Substitutions in a nanobody against a 2-oxoglutarate ferredoxin oxidoreductase gamma subunit

The site posed a problem of mixed chemistry: a helix and an adjoining loop presented greasy and aromatic side chains close to charged ones, so a binder had to cover nonpolar surface without stranding polar groups. The target was the gamma subunit of 2-oxoglutarate ferredoxin oxidoreductase from Eubacteriales, or possibly one domain of it. All structures and binding effects described here came from prediction, not from experiment.

Target sequence: MLKEFRLSGTGGQGIILAAILLAEGATRQGLNVVQTQSYGPEARGGASKAEVKISDEPIDYPKVEMPELLLALSQEAYDKYHNSVQERGIIIVDEDLVPHTVNTNCQLFKIPFTRLAKENIGKEIVTNIVALGAIAALTKELDSTSILEALQQRIPSHLLDINLDAYNLGYKQGVQAYAQSQTFTRLEQNSQ

Starting nanobody: EVQLVESGGGLVQAGGSLRLSCAASGRISGILIMGWFRQAPGKERTFVARIILLFDEPYYADSVKGRFTISRDNAKNTVYLQMNSLKPEDTAIYYCAALPKAFYDGSSVYWGQGTQVTVSS

Numbering runs sequentially along each chain and follows no antibody scheme. Substitutions always refer to the nanobody, and each variant was compared with the template, the best design up to that point.

L54R in CDR2 and V109I in CDR3 were together predicted to boost binding. The old leucine had lain against target Y171. Arginine, with its long nonpolar stem and polar tip, kept that contact and added a hydrogen bond to target N168. Isoleucine reached target F184, where the shorter valine had made no steady contact. Either could have supplied the gain, and both entered the template.

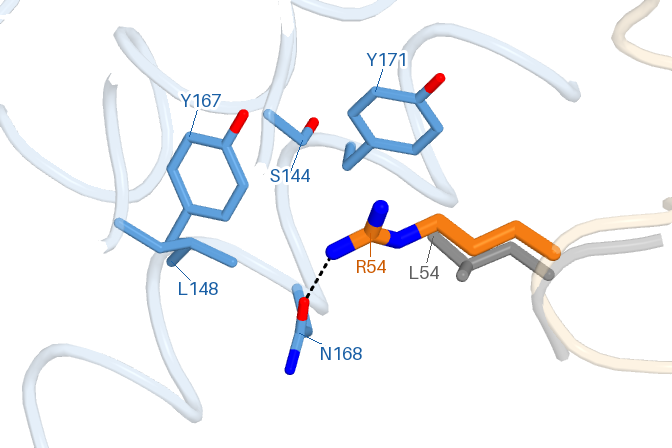
L54R near target N168 and Y171, with the old side chain gray, the new one orange and target residues blue. The close-ups each come from a single predicted structure, whose polar contacts are dashed; the text follows the consensus of the predictions, so the two can differ.

With R54Y and L99W, computed binding went down sharply, and the complex could not be placed with confidence. The template's R54 had hydrogen bonded to target N168, while its L99, in CDR3, nestled among target Y178, A179, Q182 and F184. Tryptophan may have been too bulky there, though losing the arginine could also have mattered. Both were discarded.

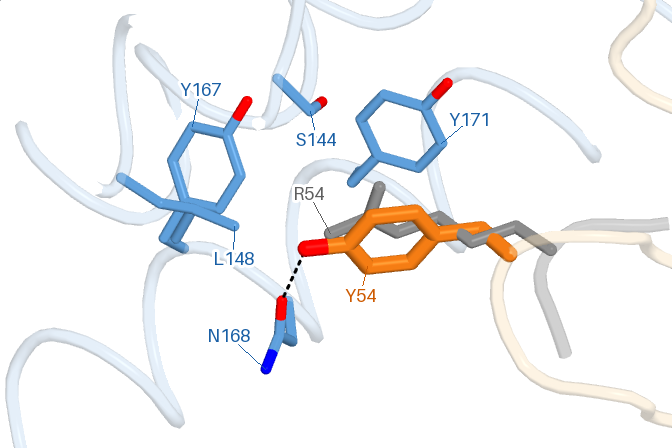
R54Y beside target Y167, N168 and Y171.

The combination of G35V, I52S and D105E was predicted to be severely damaging and left no reliable binding geometry. Binder G35 had just grazed target F184, so valine might have crowded it, and serine gave up the hydrocarbon with which I52 covered target V175. Binder D105 had lacked a steady partner. None was kept.

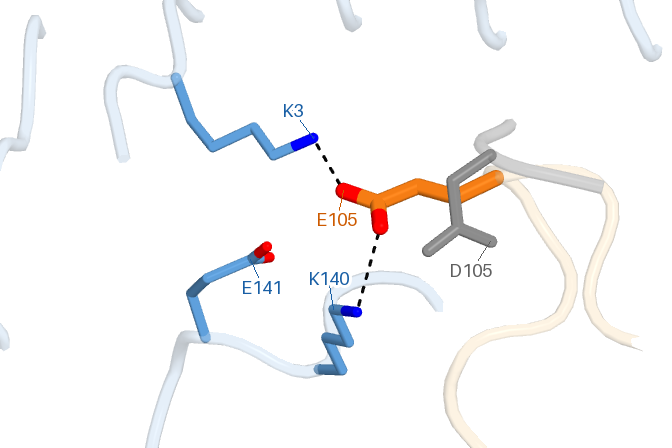
D105E with target K3, K140 and E141.

F55I, L99A and Y104R were predicted to diminish binding greatly, again without a trustworthy complex. The binder's F55 ring had spanned target N168, Y171 and K172, and Y104 had rested on target E68, R88 and G89, hydrogen bonding to E68. Shrinking both F55 and L99 plausibly removed too much packing, but no single cause could be separated. The template stood.

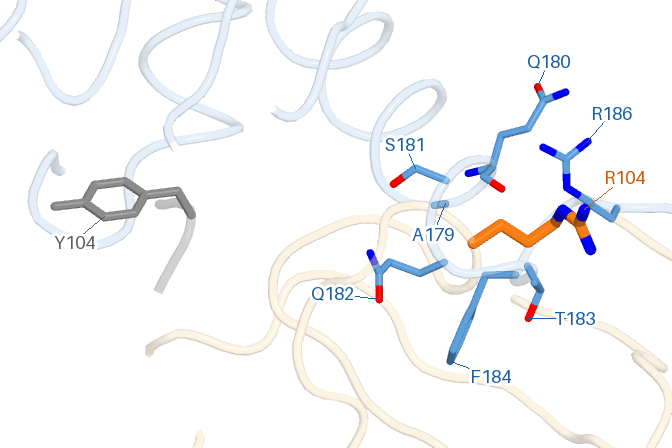
Y104R, with the variant laid onto the earlier design's pose, near target Q182, F184 and R186.

Computed binding fell steeply with L32F, G35D and F103P, and the model found no convincing arrangement. In CDR1, L32 had fitted against target Y171, V175 and Y178, while binder F103 touched target K3, F5, E68, L69 and T139. A larger ring at 32, a charge beside target F184 or a proline constraining CDR3 could each have been responsible. All were dropped.

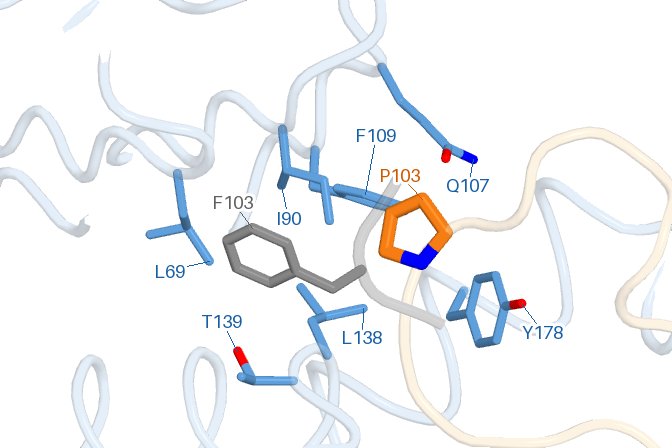
F103P, with the variant laid onto the earlier design's pose, among target L69, I90, L138 and T139.

I33L, E57K and Y59H were predicted to be damaging. Binder E57 had formed a salt bridge with target K172 and a hydrogen bond to Q176, whereas lysine held no steady contact, as might be expected when like charges meet. Leucine at 33 kept target V175 and F184 but lost A179, and histidine merely brushed Q176 where tyrosine had lain on T185. The charge reversal was a likely contributor, and the variant was set aside.

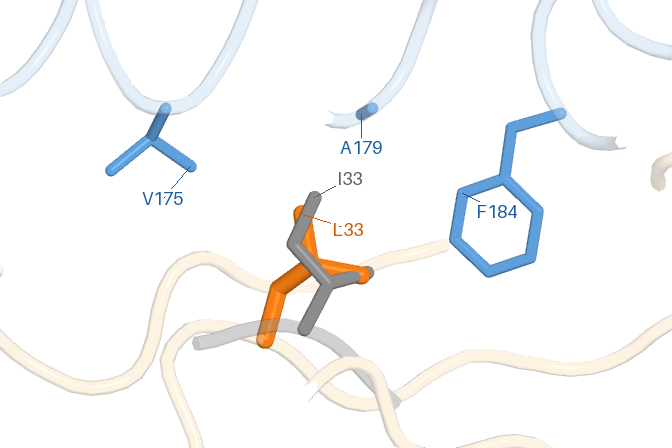
I33L with target V175, A179 and F184.

F103T alone was predicted to be tolerated, leaving binding about the same. Threonine traded the ring's spread of contacts for a hydrogen bond to the backbone of target L138 and packing against L138 and Y178. An aromatic side chain therefore seemed dispensable here, although the template retained phenylalanine.

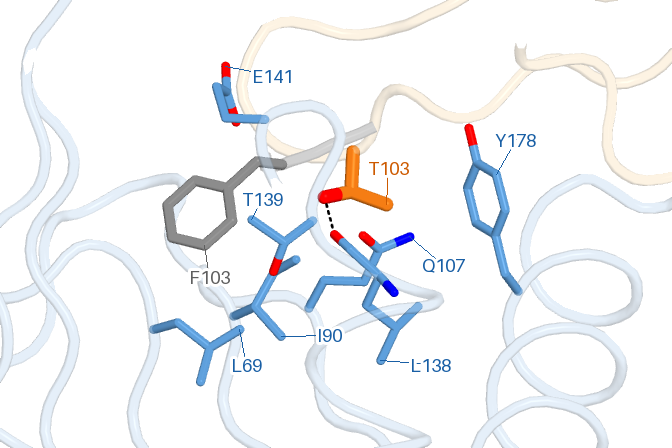
F103T near target L138, T139 and Y178.

L99Y with I109V was predicted to diminish binding drastically, and no dependable complex emerged. Both original side chains had touched target F184. Since valine at 109 simply restored the starting residue, suspicion fell mainly on tyrosine, which may not have fitted the leucine's niche beside target Y178 and A179. Neither was adopted.

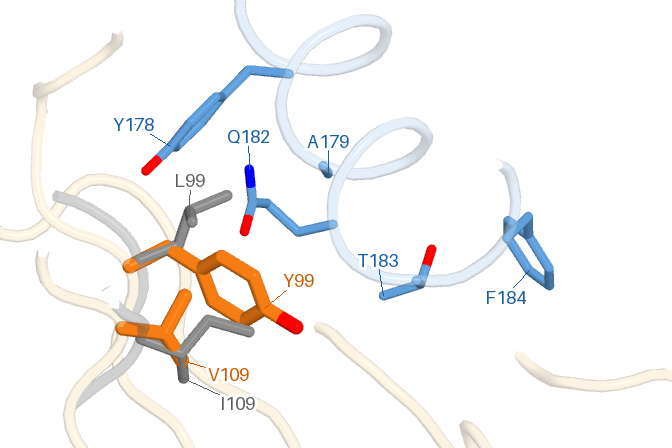
L99Y and I109V with target Y178, A179, Q182 and F184.

R50L and Y59I, both in CDR2, left computed binding essentially level. The nanobody shifted on the target: position 50 left F184 and only skimmed A179, while position 59 moved from T185 to V175 and Q176. Binder L32 lost its contacts with the helix, but binder F47, I52 and K101 gained others. These changes apparently offset one another, and the template was unchanged.

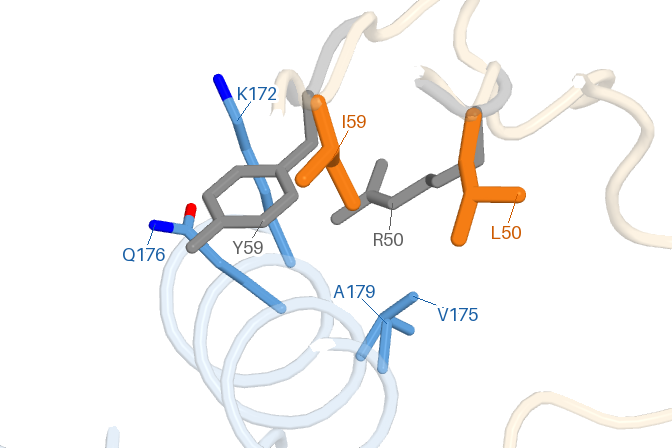
Y59I and R50L, with the old binder laid onto the new pose, near target K172, V175, Q176 and A179.

I33L paired with A102I was predicted to be advantageous. Alanine at CDR3 position 102 had touched only target Y178, but isoleucine also reached I90, Q107, F109 and L138, a largely nonpolar patch suited to a branched hydrocarbon. Leucine at 33 retained only target F184, and binder F103 gave up several contacts. Filling the patch was the likelier source of the gain, though it was not tested alone. Both substitutions were carried forward.

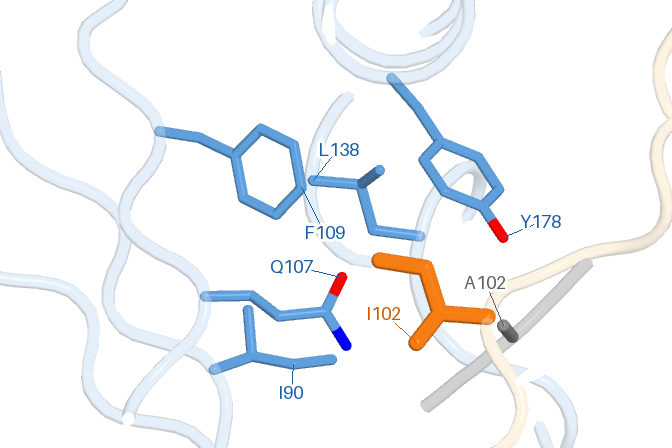
A102I among target I90, Q107, F109, L138 and Y178.

Computed binding went down with I102L and Y104F. Leucine covered most of the same patch but missed target L138, suggesting that the position of the branch mattered. Phenylalanine, lacking tyrosine's hydroxyl, stayed on target E68 and exchanged R88 for K3. New hydrogen bonds from binder R54 and the P100 backbone evidently did not compensate, and the pair was rejected.

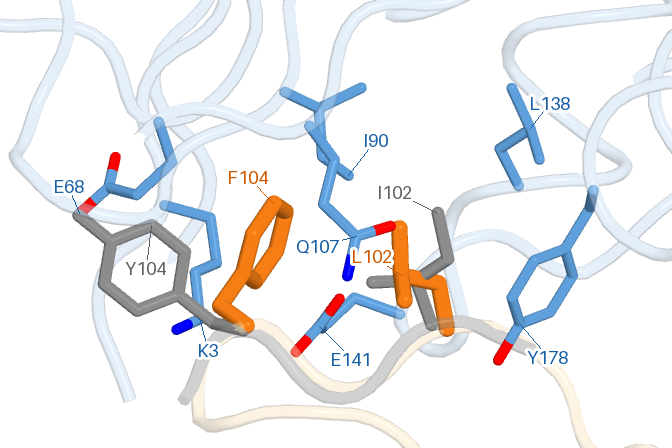
I102L and Y104F with target K3, E68, I90, L138 and Y178.

L32G, R54Y and F55A were predicted to be heavily damaging, with no credible placement of the binder. Glycine and alanine stripped away side chains that had covered the target helix from N168 to Y178, and tyrosine replaced the arginine that bonded to N168. The combined loss of packing probably explained much of this. The template stayed as it was.

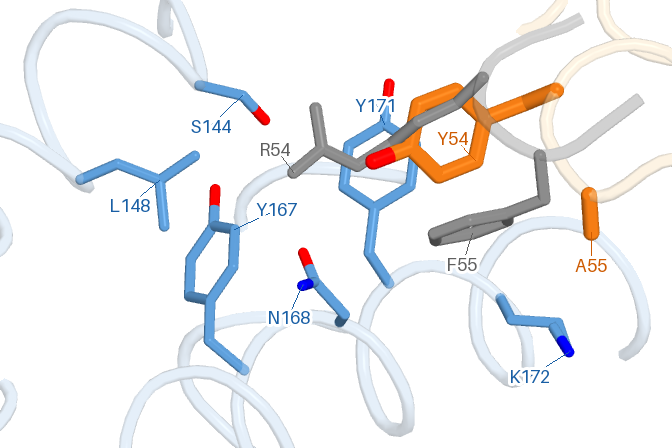
R54Y and F55A beside target N168, Y171 and K172.

F103D by itself was predicted to boost binding. In this template the phenylalanine touched only target K140; aspartate preserved that contact and added a salt bridge to the lysine. Binder R50 also gained a hydrogen bond to the backbone of target F184. An acid seemed a better match for this cationic neighbour than a ring, and the variant became the template.

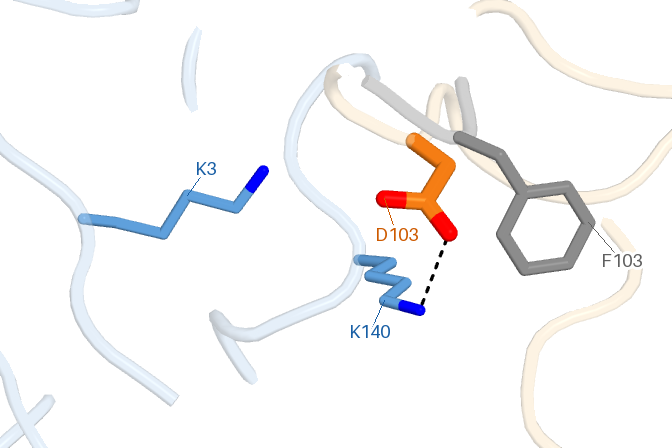
F103D with target K3 and K140.

E57D made no appreciable difference to computed binding. The shorter acid held the salt bridge with target K172 but lost the hydrogen bond to Q176, and a few contacts elsewhere lapsed. Charge thus appeared more important than reach at this position. The template kept glutamate.

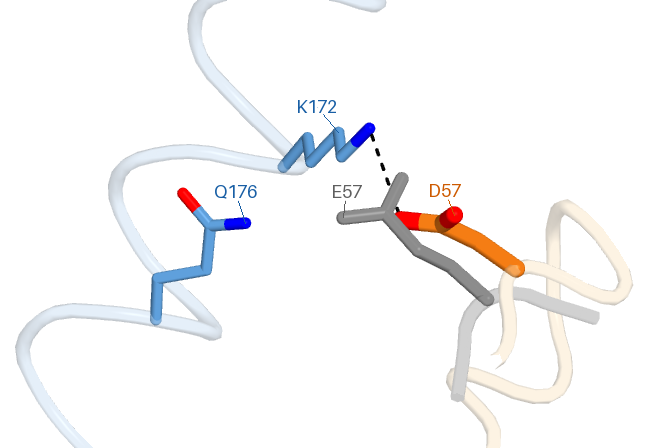
E57D with target K172 and Q176.

When E57D was combined with Y104R and S107P, computed binding went up. Aspartate again paired with target K172. Tyrosine at 104 had rested on target K3, E68 and G89; arginine instead hydrogen bonded to Q86 and, through a backbone interaction, to R88, lying against R88 despite their like charges. Serine at 107 had scarcely met target Y178, and proline made no steady contact, though it may have stiffened CDR3. As E57D alone was neutral, the gain probably involved the CDR3 changes, and Y104R was evidently not harmful in every setting. All three were kept.

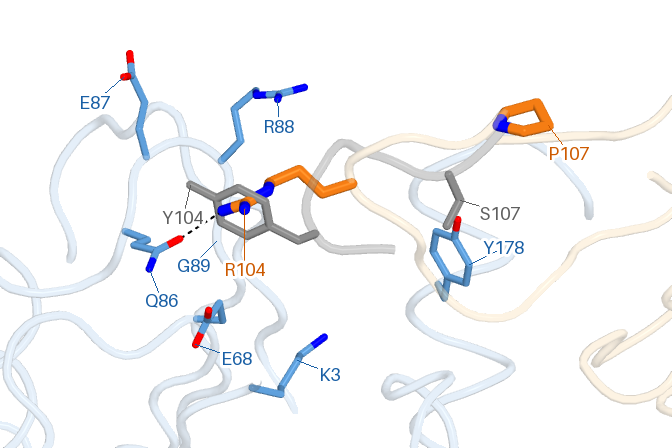
Y104R and S107P with target E68, Q86, R88 and Y178.

L99W and I102F were predicted to diminish binding severely. Tryptophan kept target Y178 and A179 but lost Q182 and F184, while phenylalanine lost target F109 and L138. Binder L33 and A97 also came off F184. The larger rings apparently could not settle where the aliphatic side chains had, and both were discarded.

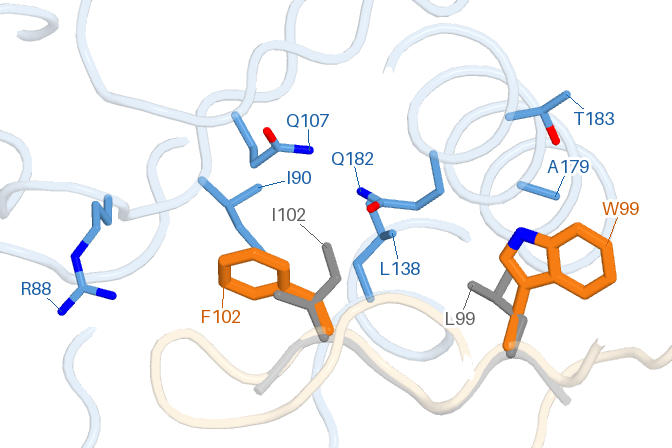
I102F and L99W with target I90, Q107, L138, A179 and Q182.

The best design overall carried I33L, L54R, E57D, A102I, F103D, Y104R, S107P and V109I. It had a confidently modelled interface and was predicted to bind far better than the starting nanobody.

Final nanobody: EVQLVESGGGLVQAGGSLRLSCAASGRISGILLMGWFRQAPGKERTFVARIILRFDDPYYADSVKGRFTISRDNAKNTVYLQMNSLKPEDTAIYYCAALPKIDRDGPSIYWGQGTQVTVSS

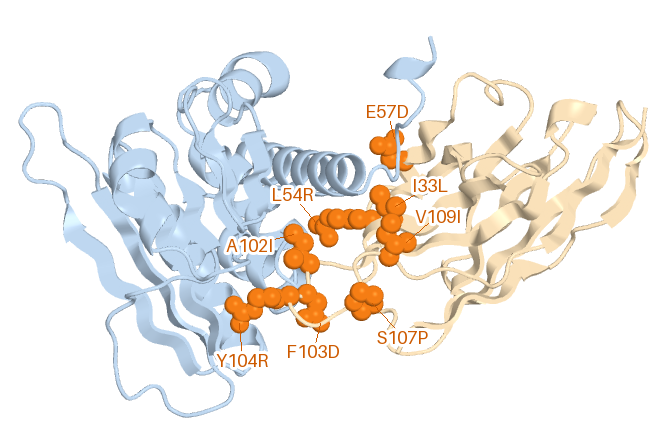
The whole final complex, with the target pale blue, the binder pale orange and side chains that differ from the start as orange spheres.

On this target, the predictions favored well-fitted aliphatic side chains at the centre: leucine at binder position 99 between target Y178 and F184, isoleucine at 102 against target I90, F109 and L138, and further cover for F184 from positions 33 and 109. Binder L32, I52 and F55 covered the target helix, and K101, never varied, hydrogen bonded to the backbone of target A136, T139 and L142. Around this core, the preferred designs had acids at 57 and 103 facing target K172 and K140, and arginines at 54 and 104 reaching target N168 and Q86. The predictions argued against replacing L99, putting a ring at 102, trimming the side chains on the helix, adding bulk at G35 or placing a positive charge at 57, although each of these warnings came from variants with several substitutions.